The target is an ArsC family transcriptional regulator.

Target sequence: MLTIYVIHNCDTCRKAIKALDASGHPYQVHDLRKDGVSAALLEHILERVPVMTLLNKRSTTWRNLSDADKSGVDTDDLDSNKVRSLLMANPTLIKRPLLDTGDEIRVGYRDGDYDNL

Starting nanobody, numbered sequentially along its chain: QWQLVESGGGLVQAGGSLRLSCTASGFTFSTYNTAWYRQTAGNEREWVAFIRTSGKAYYAKSVKGRFTISRDNAKNTVYLQMNSLKPEDTAVYYCATGKTPRIGPGDLHWGQGTPVTVSS

Structure prediction before any mutation:
Amino acid sequence: MLTIYVIHNCDTCRKAIKALDASGHPYQVHDLRKDGVSAALLEHILERVPVMTLLNKRSTTWRNLSDADKSGVDTDDLDSNKVRSLLMANPTLIKRPLLDTGDEIRVGYRDGDYDNL
Amino acid sequence: QWQLVESGGGLVQAGGSLRLSCTASGFTFSTYNTAWYRQTAGNEREWVAFIRTSGKAYYAKSVKGRFTISRDNAKNTVYLQMNSLKPEDTAVYYCATGKTPRIGPGDLHWGQGTPVTVSS
């Protein structure tokens, strides 16, 4: 079972979904805002994707965080409790789409990325 | 008007076989993809197998090599051949159909289910 993690109004996510439709491989959609980010889901993601790869630093949410709020999230001294709390409260900080194949999690989408599913 | 009816469930000993059927009426089954799911008491439905309109089949890891999904468009029927059954295969089995490979609420037409019990 494939699971794709998206946010509403994401052009890259729409392209990824079209590629999944074309692959014919069965998949589910999880909207990170509408369906939420549980602690269990986030732990699953972070076991497979480094925080620095996962963080969407281009988001308005990230840009509006104070230096105190960012401390321990994008530095060498990572605070895993703070990282989890921040990402659960702010799903837009998570890069998307994410494709969970059961064996790995792929971050982002470019044309052709799903040709080898 | 449209209906999906599962049949072929029952009680079987571990190591045994069953063949489930999903028969459609009220619509053209051949233009739809079909999935089998199963559900144990107190749990969410678990995807088991998927067959495209082309006949290409996909399986959950837990059943790959033991279960075979197939379709007979002339009979408006999809089958699940279940071999080497284990007690953990005990569940109510559901067929579901949709036009895309996307699986989720509101995207699928569901049957009523057929119970399968595998005794040790």
């Amino acid at each position: 079972m494939l699971t794709i993690y998206v946010i509403h109004n994401c052009d890259t996510c729409r392209k990824a979904i079209k590629a999944l439709d074309a692959s014919g491989h069965p998949y589910q959609v999880h909207d990170l805002r509408k369906d939420g980010v549980s602690a269990a889901l986030l732990e699953h993601i972070l076991e497979r994707v480094p925080v620095m790869t996962l963080l969407n630093k281009r988001s308005t949410t990230w840009r509006n965080l104070s230096d105190a709020d960012k401390s321990g999230v994008d530095t060498d001294d990572l605070d895993s409790n703070k990282v989890r709390s921040l990402l659960m409260a702010n799903p837009t900080l998570i890069k998307r789409p994410l494709l969970d194949t059961g064996d790995e999690i792929r971050v982002g989408y470019r044309d052709g990325d799903y040709d080898n599913l | 008007q449209w209906q999906l009816v599962e049949s072929g469930g029952g009680l079987v000993q571990a190591g045994g076989s069953l063949r489930l059927s999903c028969t459609a009426s009220g619509f053209t089954f051949s233009t739809y993809n079909t999935a089998w799911y199963r559900q144990t008491a107190g749990n969410e439905r678990e995807w088991v197998a998927f067959i495209r309109t082309s006949g290409k089949a996909y399986y959950a890891k837990s059943v790959k090599g033991r279960f075979t999904i197939s379709r007979d468009n002339a009979k408006n029927t999809v089958y699940l051949q279940m071999n080497s059954l284990k007690p953990e295969d005990t569940a109510v089995y559901y067929c579901a159909t949709g036009k895309t490979p996307r699986i989720g609420p509101g995207d699928l037409h569901w049957g009523q289910g057929t119970p399968v019990t595998v005794s040790s």

All structures here, and all judgments of whether a substitution helps, harms or preserves binding, are computed rather than measured.

Problem: With the starting nanobody as the reference for comparison, is Arg52Lys predicted to be deleterious to binding?

Solution: Yes, it is predicted to be deleterious. This CDR2 substitution keeps a positive charge but trades a guanidinium group for an amine. Neither design can be placed reliably on the target, so no contact explains the loss.

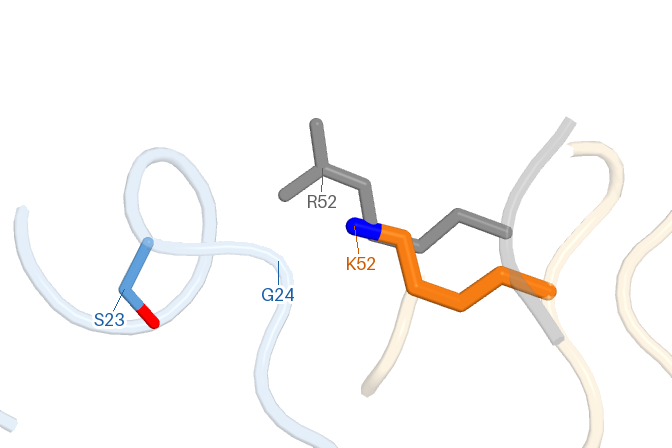
Arg52Lys near target Ser23 and Gly24, with the old side chain in gray, the new one in orange and target residues in blue. Dashes in these pictures mark polar contacts in a single prediction; the text goes by what most predictions agree on, which may be fewer bonds.

Problem: What happens to predicted affinity when Phe50Trp + Tyr58Ser + Pro101Leu is introduced into the starting nanobody?

Solution: Predicted affinity falls. In CDR2, one aromatic side chain grows and another is removed, while CDR3 loses a rigid proline. The binding geometry is still uncertain, and the three effects cannot be separated.

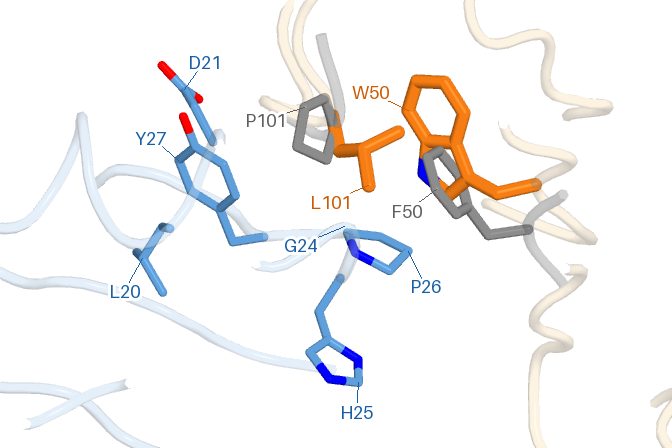
Pro101Leu and Phe50Trp with target Leu20, Asp21 and Gly24 through Tyr27.

Problem: What is the expected affinity change for the Phe50Leu design?

Solution: A decrease is expected. A smaller aliphatic side chain replaces a CDR2 ring, but without a trustworthy complex for either design, the cause is unclear. The starting nanobody remains the reference.

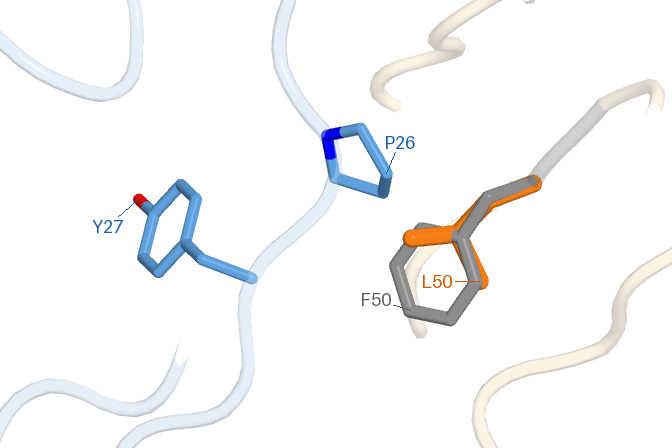
Phe50Leu near target Pro26 and Tyr27, with the old binder laid onto the new pose.

Problem: Is Asn33Tyr likely to make the binder stickier toward the target?

Solution: Yes, it is predicted to be far stickier. The binder now has a well-defined placement, with Tyr33 of CDR1 resting against target Gly24. Glycine leaves its backbone accessible, and a broad aromatic ring may cover that surface better than a small amide does. This design becomes the reference.

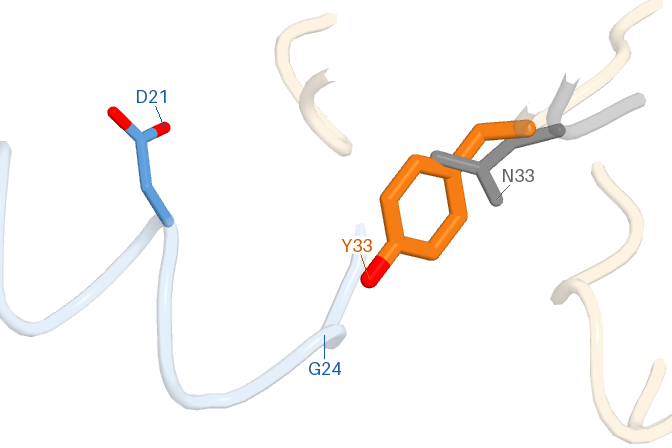
Asn33Tyr beside target Asp21 and Gly24.

Problem: With Tyr33 in place, is Arg52Lys predicted to be deleterious to binding?

Solution: Yes, predicted binding weakens. Binder Arg52 lies against target Gly24 and hydrogen-bonds to the backbone of target Ser23 and Gly24. Lysine keeps the packing but makes neither bond, which suggests that positive charge alone cannot replace a well-placed hydrogen-bond donor.

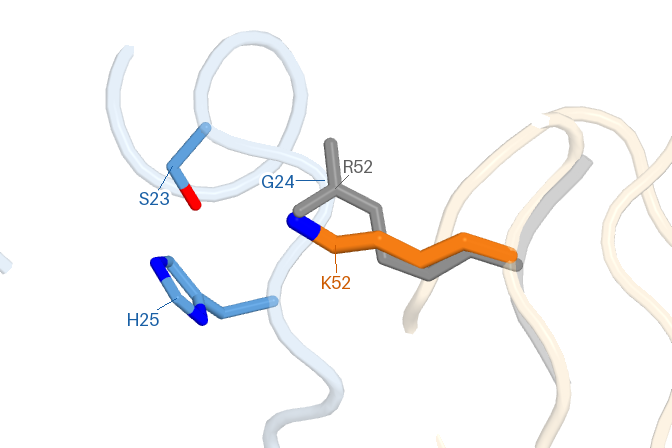
Arg52Lys with target Ser23, Gly24 and His25.

Problem: What happens to predicted affinity when Thr53Pro is introduced?

Solution: Predicted affinity rises. Neither residue at this CDR2 position keeps a steady contact with the target. Elsewhere, binder Tyr58 switches from hydrogen bonding with target His25 to packing against it, binder Tyr33 leaves target Gly24, and binder Pro101 leaves target His25. These shifts do not clearly explain the gain, although proline may hold the loop in a useful shape. The reference now carries Asn33Tyr + Thr53Pro.

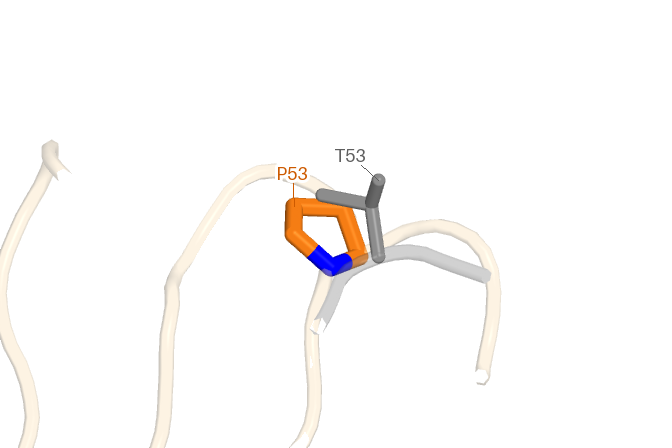
Thr53Pro, with no target residue close enough to be drawn.

Problem: What is the expected affinity change for Phe50Leu in this reference?

Solution: None to speak of is expected. Binder Phe50 sits against target Pro26, which leucine only grazes. New contacts may compensate: binder Trp47, Tyr33 and Pro101 meet target Pro26, Gly24 and His25, respectively. The same substitution is unfavorable in the starting nanobody, so its effect depends on the surrounding sequence. The reference keeps Phe50.

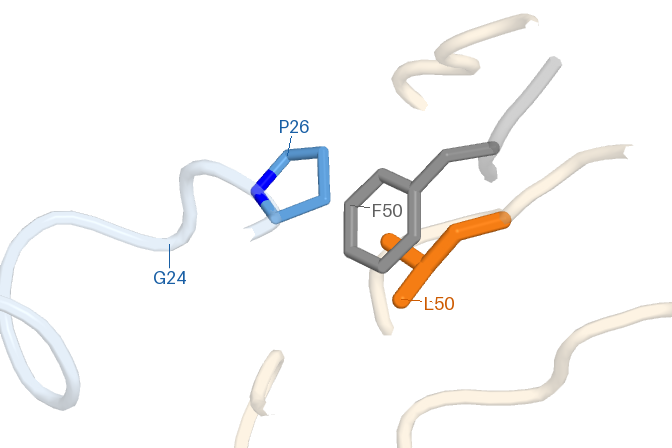
Phe50Leu beside target Gly24 and Pro26.

Problem: Is Pro101Ile likely to make the binder stickier?

Solution: No, it is predicted to be far less sticky. In CDR3, Pro101 nestles against target Asp21, Gly24 and Tyr27, and its backbone hydrogen-bonds to that of Tyr27. With isoleucine, the binder can no longer be positioned reliably. A side chain that branches next to the backbone may fit poorly where proline's compact ring sits.

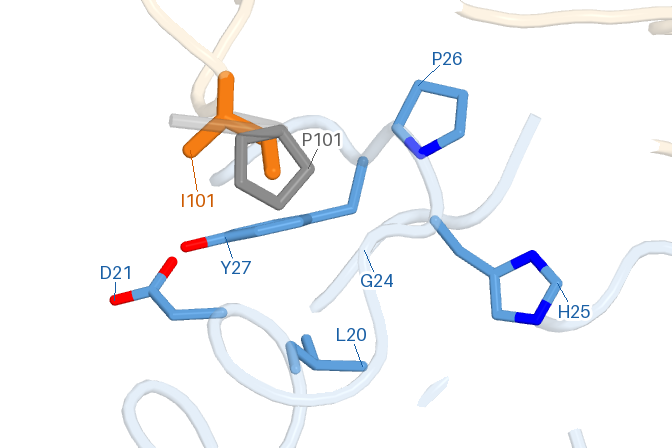
Pro101Ile with target Leu20, Asp21 and Gly24 through Tyr27.

Problem: Is Tyr58Leu predicted to be deleterious to binding?

Solution: Yes, the predicted loss is large. Tyr58 in CDR2 spans target His25 and Pro26, whereas leucine reaches only Pro26. A flat aromatic face is well suited to histidine and proline rings, and hydrophobicity alone appears not to replace it.

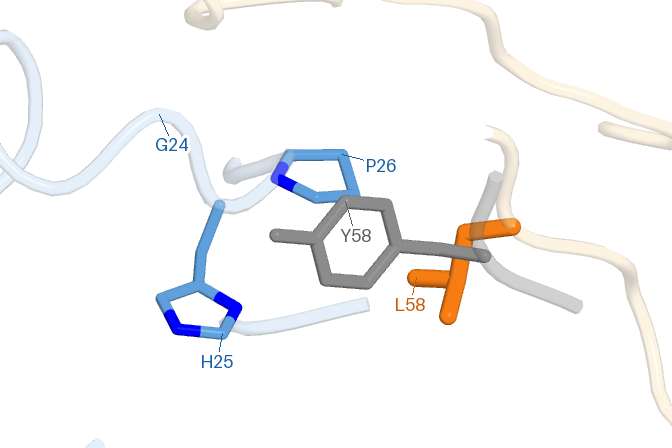
Tyr58Leu near target Gly24, His25 and Pro26.

Problem: What happens to predicted affinity when Arg102Leu is introduced?

Solution: Predicted affinity falls. Arg102 in CDR3 lies along target Tyr27 and Val29, but leucine retains only Tyr27, probably because it is too short to span both. Binder Tyr33 regains target Gly24, and target His25 recovers its hydrogen bond with binder Tyr58 and its contact with binder Pro101, yet these do not make up the difference.

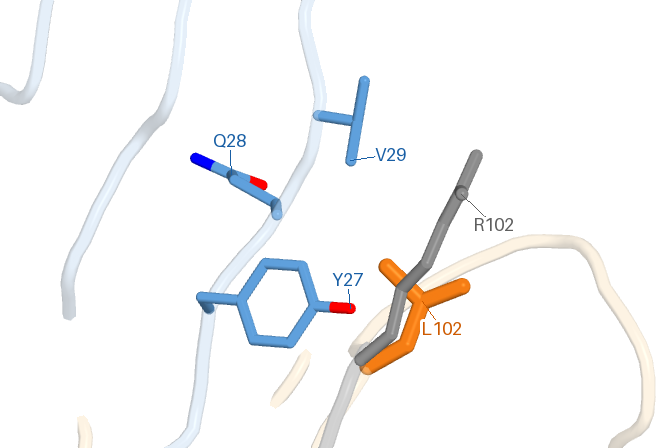
Arg102Leu alongside target Tyr27, Gln28 and Val29.

Problem: What is the expected affinity change for the Pro101Gln design?

Solution: A decrease is expected. Glutamine preserves proline's contacts, touches target His25 and adds a hydrogen bond to the backbone of target Asp21. However, binder Arg52 loses its bond to the backbone of target Ser23. That loss or a more flexible loop may outweigh the additions.

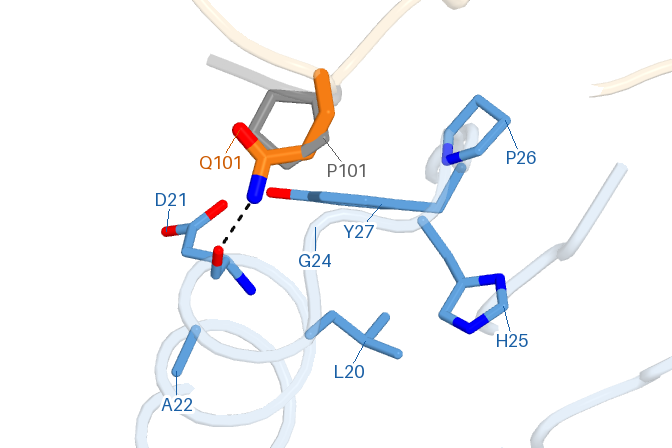
Pro101Gln with target Leu20 through Ala22 and Gly24 through Tyr27.

Problem: Is Arg52Ser likely to make the binder stickier?

Solution: No, it is predicted to be less sticky. Serine gives up arginine's hydrogen bonds to the backbone of target Ser23 and Gly24 and makes no lasting target contact, although binder Pro101 picks up target His25. Serine can donate a hydrogen bond, but it seems too short to deliver one here.

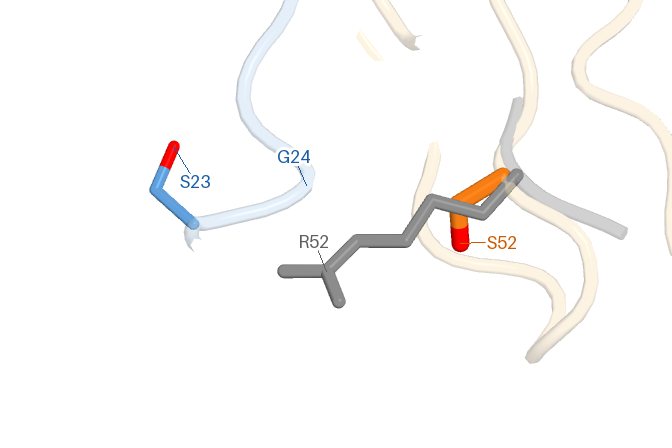
Arg52Ser near target Ser23 and Gly24.

Problem: Is Arg52Gln + Arg102Lys + Gly104Asp predicted to be deleterious to binding?

Solution: No, it is predicted to be advantageous. Binder Gln52 loses the bond to target Ser23 but still touches target Gly24 and hydrogen-bonds to its backbone. Binder Lys102, like arginine, spans target Tyr27 and Val29. In CDR3, Gly104 only brushes target Tyr27 and Gln28, whereas Asp104 presses against Gln28 and hydrogen-bonds to the backbone of target Val29. Tyr37 of the binder framework also gains a hydrogen bond to target Gln28.

A fuller grip on the target strand is a plausible explanation, but no substitution is tested alone, so none can take the credit. All three join Asn33Tyr + Thr53Pro in the reference.

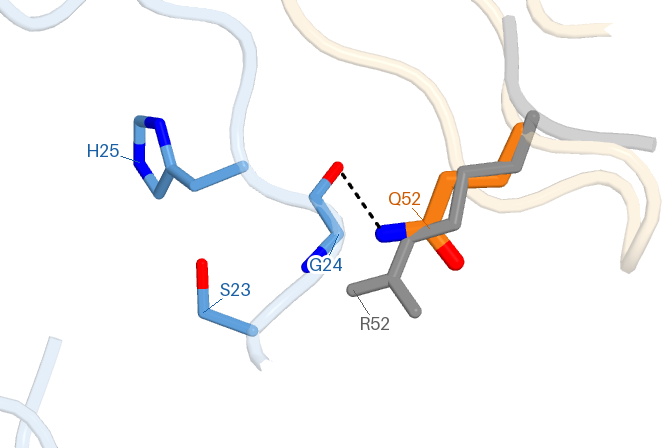
Arg52Gln with target Ser23, Gly24 and His25.

Problem: What happens to predicted affinity when Ile103Asp is introduced?

Solution: Predicted affinity falls sharply. Ile103 in CDR3 leans on target Pro26 and shares a backbone hydrogen bond with target Tyr27. The aspartate design has no dependable placement. Losing nonpolar packing and bringing a water-loving carboxylate up to a proline ring are both likely to be costly.

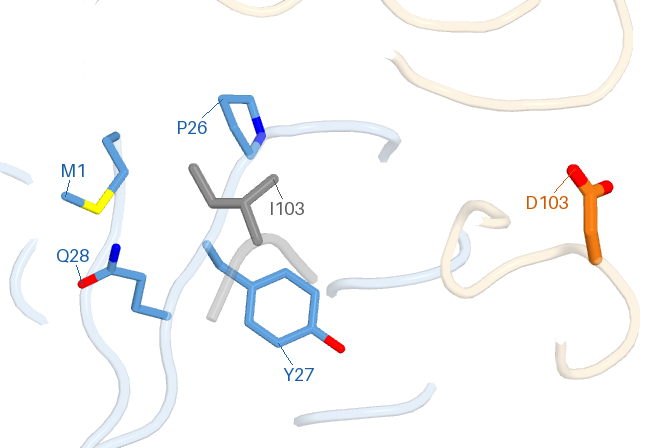
Ile103Asp laid onto the earlier design's pose, near target Met1, Pro26, Tyr27 and Gln28.

Problem: What is the expected affinity change for the Pro105Thr design?

Solution: A decrease is expected. Pro105 in CDR3 only skims target Gln28, and threonine has no persistent target contact. The hydrogen bond from binder Tyr37 to target Gln28 also disappears. With so little direct contact at stake, proline may matter mainly by shaping the loop.

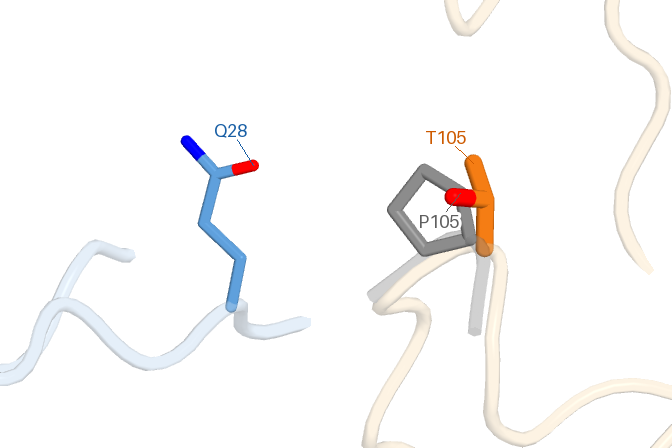
Pro105Thr near target Gln28.

Problem: Is Tyr58Trp + Pro101Ser + Pro105Gln likely to make the binder stickier?

Solution: No, it is predicted to be far less sticky. Binder Trp58 still covers target His25 and Pro26, adding contact with Gly24 and a hydrogen bond to His25. Binder Ser101 keeps target Gly24 and the backbone bond with target Tyr27, and bonds to the backbone of target His25, but no longer packs against target Asp21 or Tyr27. Binder Gln105 has no stable target contact, and binder Tyr37 loses its bond to target Gln28. Removing two prolines may loosen CDR3, though the blame cannot be assigned to one substitution.

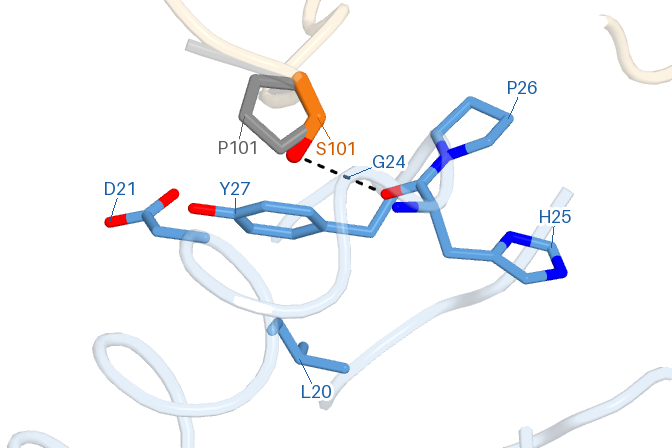
Pro101Ser with target Leu20, Asp21 and Gly24 through Tyr27.

Problem: Is Ile103Trp predicted to be deleterious to binding?

Solution: Yes, it is predicted to be strongly deleterious. Tryptophan keeps the backbone bond with target Tyr27 but contacts target Met1 instead of Pro26. Binder Lys102 loses target Val29, while target Gln28 loses its packing with binder Asp104 and its bond with binder Tyr37. The bulky ring appears to disturb the fit along the strand.

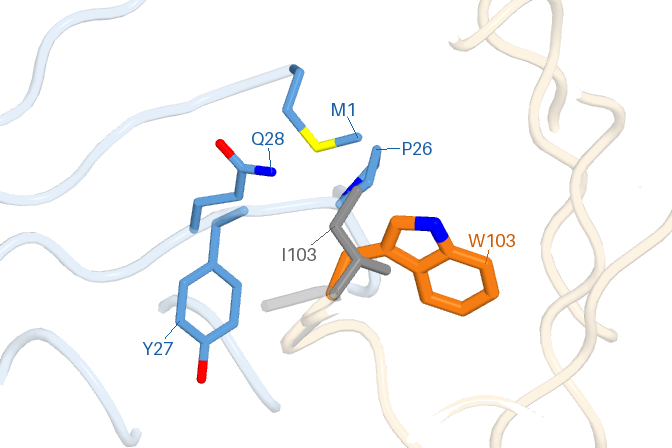
Ile103Trp near target Met1, Pro26, Tyr27 and Gln28.

Problem: What happens to predicted affinity when Pro101Asn is introduced?

Solution: Predicted affinity holds about steady. Asparagine retains proline's contacts, touches target His25 and hydrogen-bonds to the backbone of target Leu20 and His25. Binder Trp47 reaches target Pro26, and binder Lys61 forms a salt bridge with target Asp103, while binder Tyr37 loses its bond to target Gln28. The gains may just balance that loss and the loss of proline's rigidity. The reference keeps Pro101.

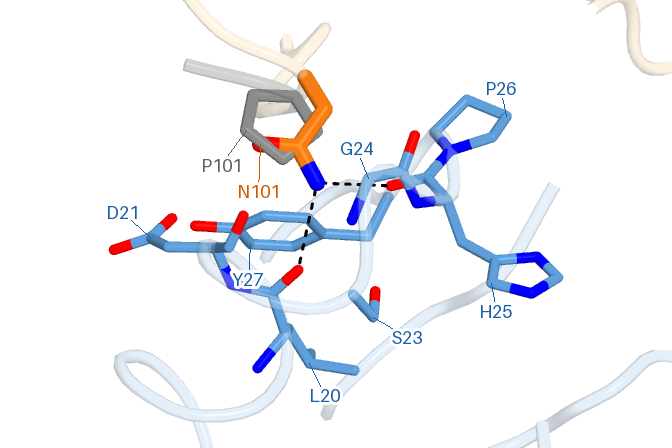
Pro101Asn with target Leu20, Asp21 and Ser23 through Tyr27.

Problem: What is the expected affinity change for the Lys102Val design?

Solution: A large decrease is expected. Valine touches target Tyr27 but, like leucine, misses target Val29, again suggesting a need for length. Binder Tyr37 also loses its bond to target Gln28, and a new contact between binder Thr100 and target Asp21 does not compensate.

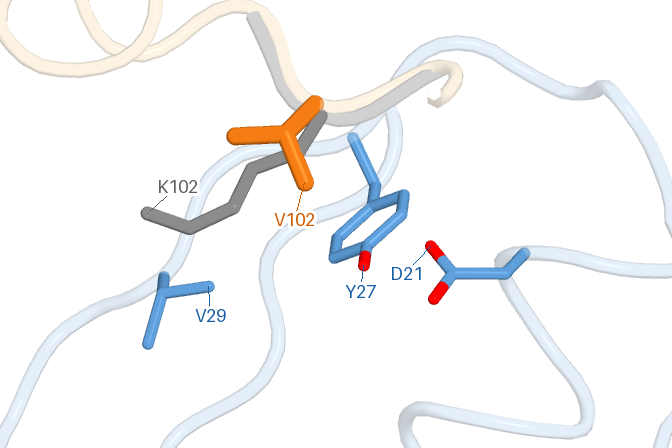
Lys102Val with target Asp21, Tyr27 and Val29.

The best design overall carries Asn33Tyr + Arg52Gln + Thr53Pro + Arg102Lys + Gly104Asp. It is predicted to bind far better than the starting nanobody, and its interface is modelled with confidence.

Its sequence: QWQLVESGGGLVQAGGSLRLSCTASGFTFSTYYTAWYRQTAGNEREWVAFIQPSGKAYYAKSVKGRFTISRDNAKNTVYLQMNSLKPEDTAVYYCATGKTPKIDPGDLHWGQGTPVTVSS

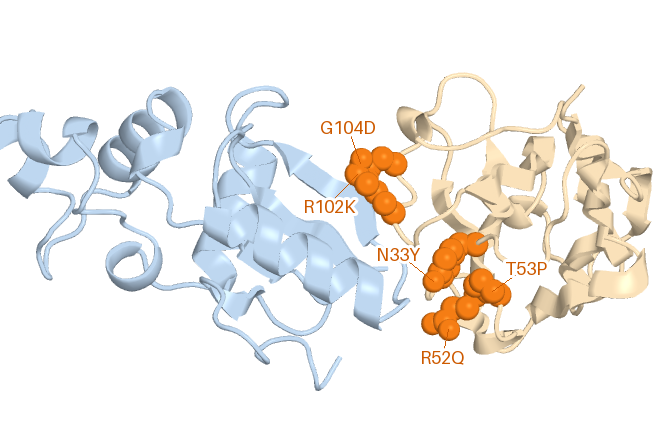
The whole final complex, with the target in pale blue, the binder in pale orange and side chains that differ from the start as orange spheres.

The predictions favor a binder whose CDR3 follows the target's loop and strand from Gly24 to Val29, with binder positions 101 and 103 pairing with the backbone of target Tyr27. Position 101 suits proline and tolerates asparagine. Position 102 favors a long side chain, lysine or arginine, that reaches target Val29, and position 103 favors the moderate hydrophobic bulk of isoleucine against target Pro26. Binder Asp104 extends the contact along the strand, though its benefit is seen only in combination.

In CDR2, the predictions favor tyrosine at 58 across target His25 and Pro26, and a donor at 52, glutamine or arginine, that bonds to the backbone of target Gly24. Binder Phe50 also meets target Pro26, with leucine tolerated once the interface is established, and framework Tyr37 and Trp47 meet target Gln28 and Met1, respectively. Binder Tyr33, Pro53 and Pro105 are favored despite having little or no direct contact in the final complex.

The predictions argue against lysine or serine at binder position 52, leucine at 58, isoleucine or glutamine at 101, shorter branched side chains at 102, aspartate or tryptophan at 103, and threonine at 105. Extra hydrogen bonds alone do not assure better predicted binding, particularly when they come at the price of a CDR3 proline.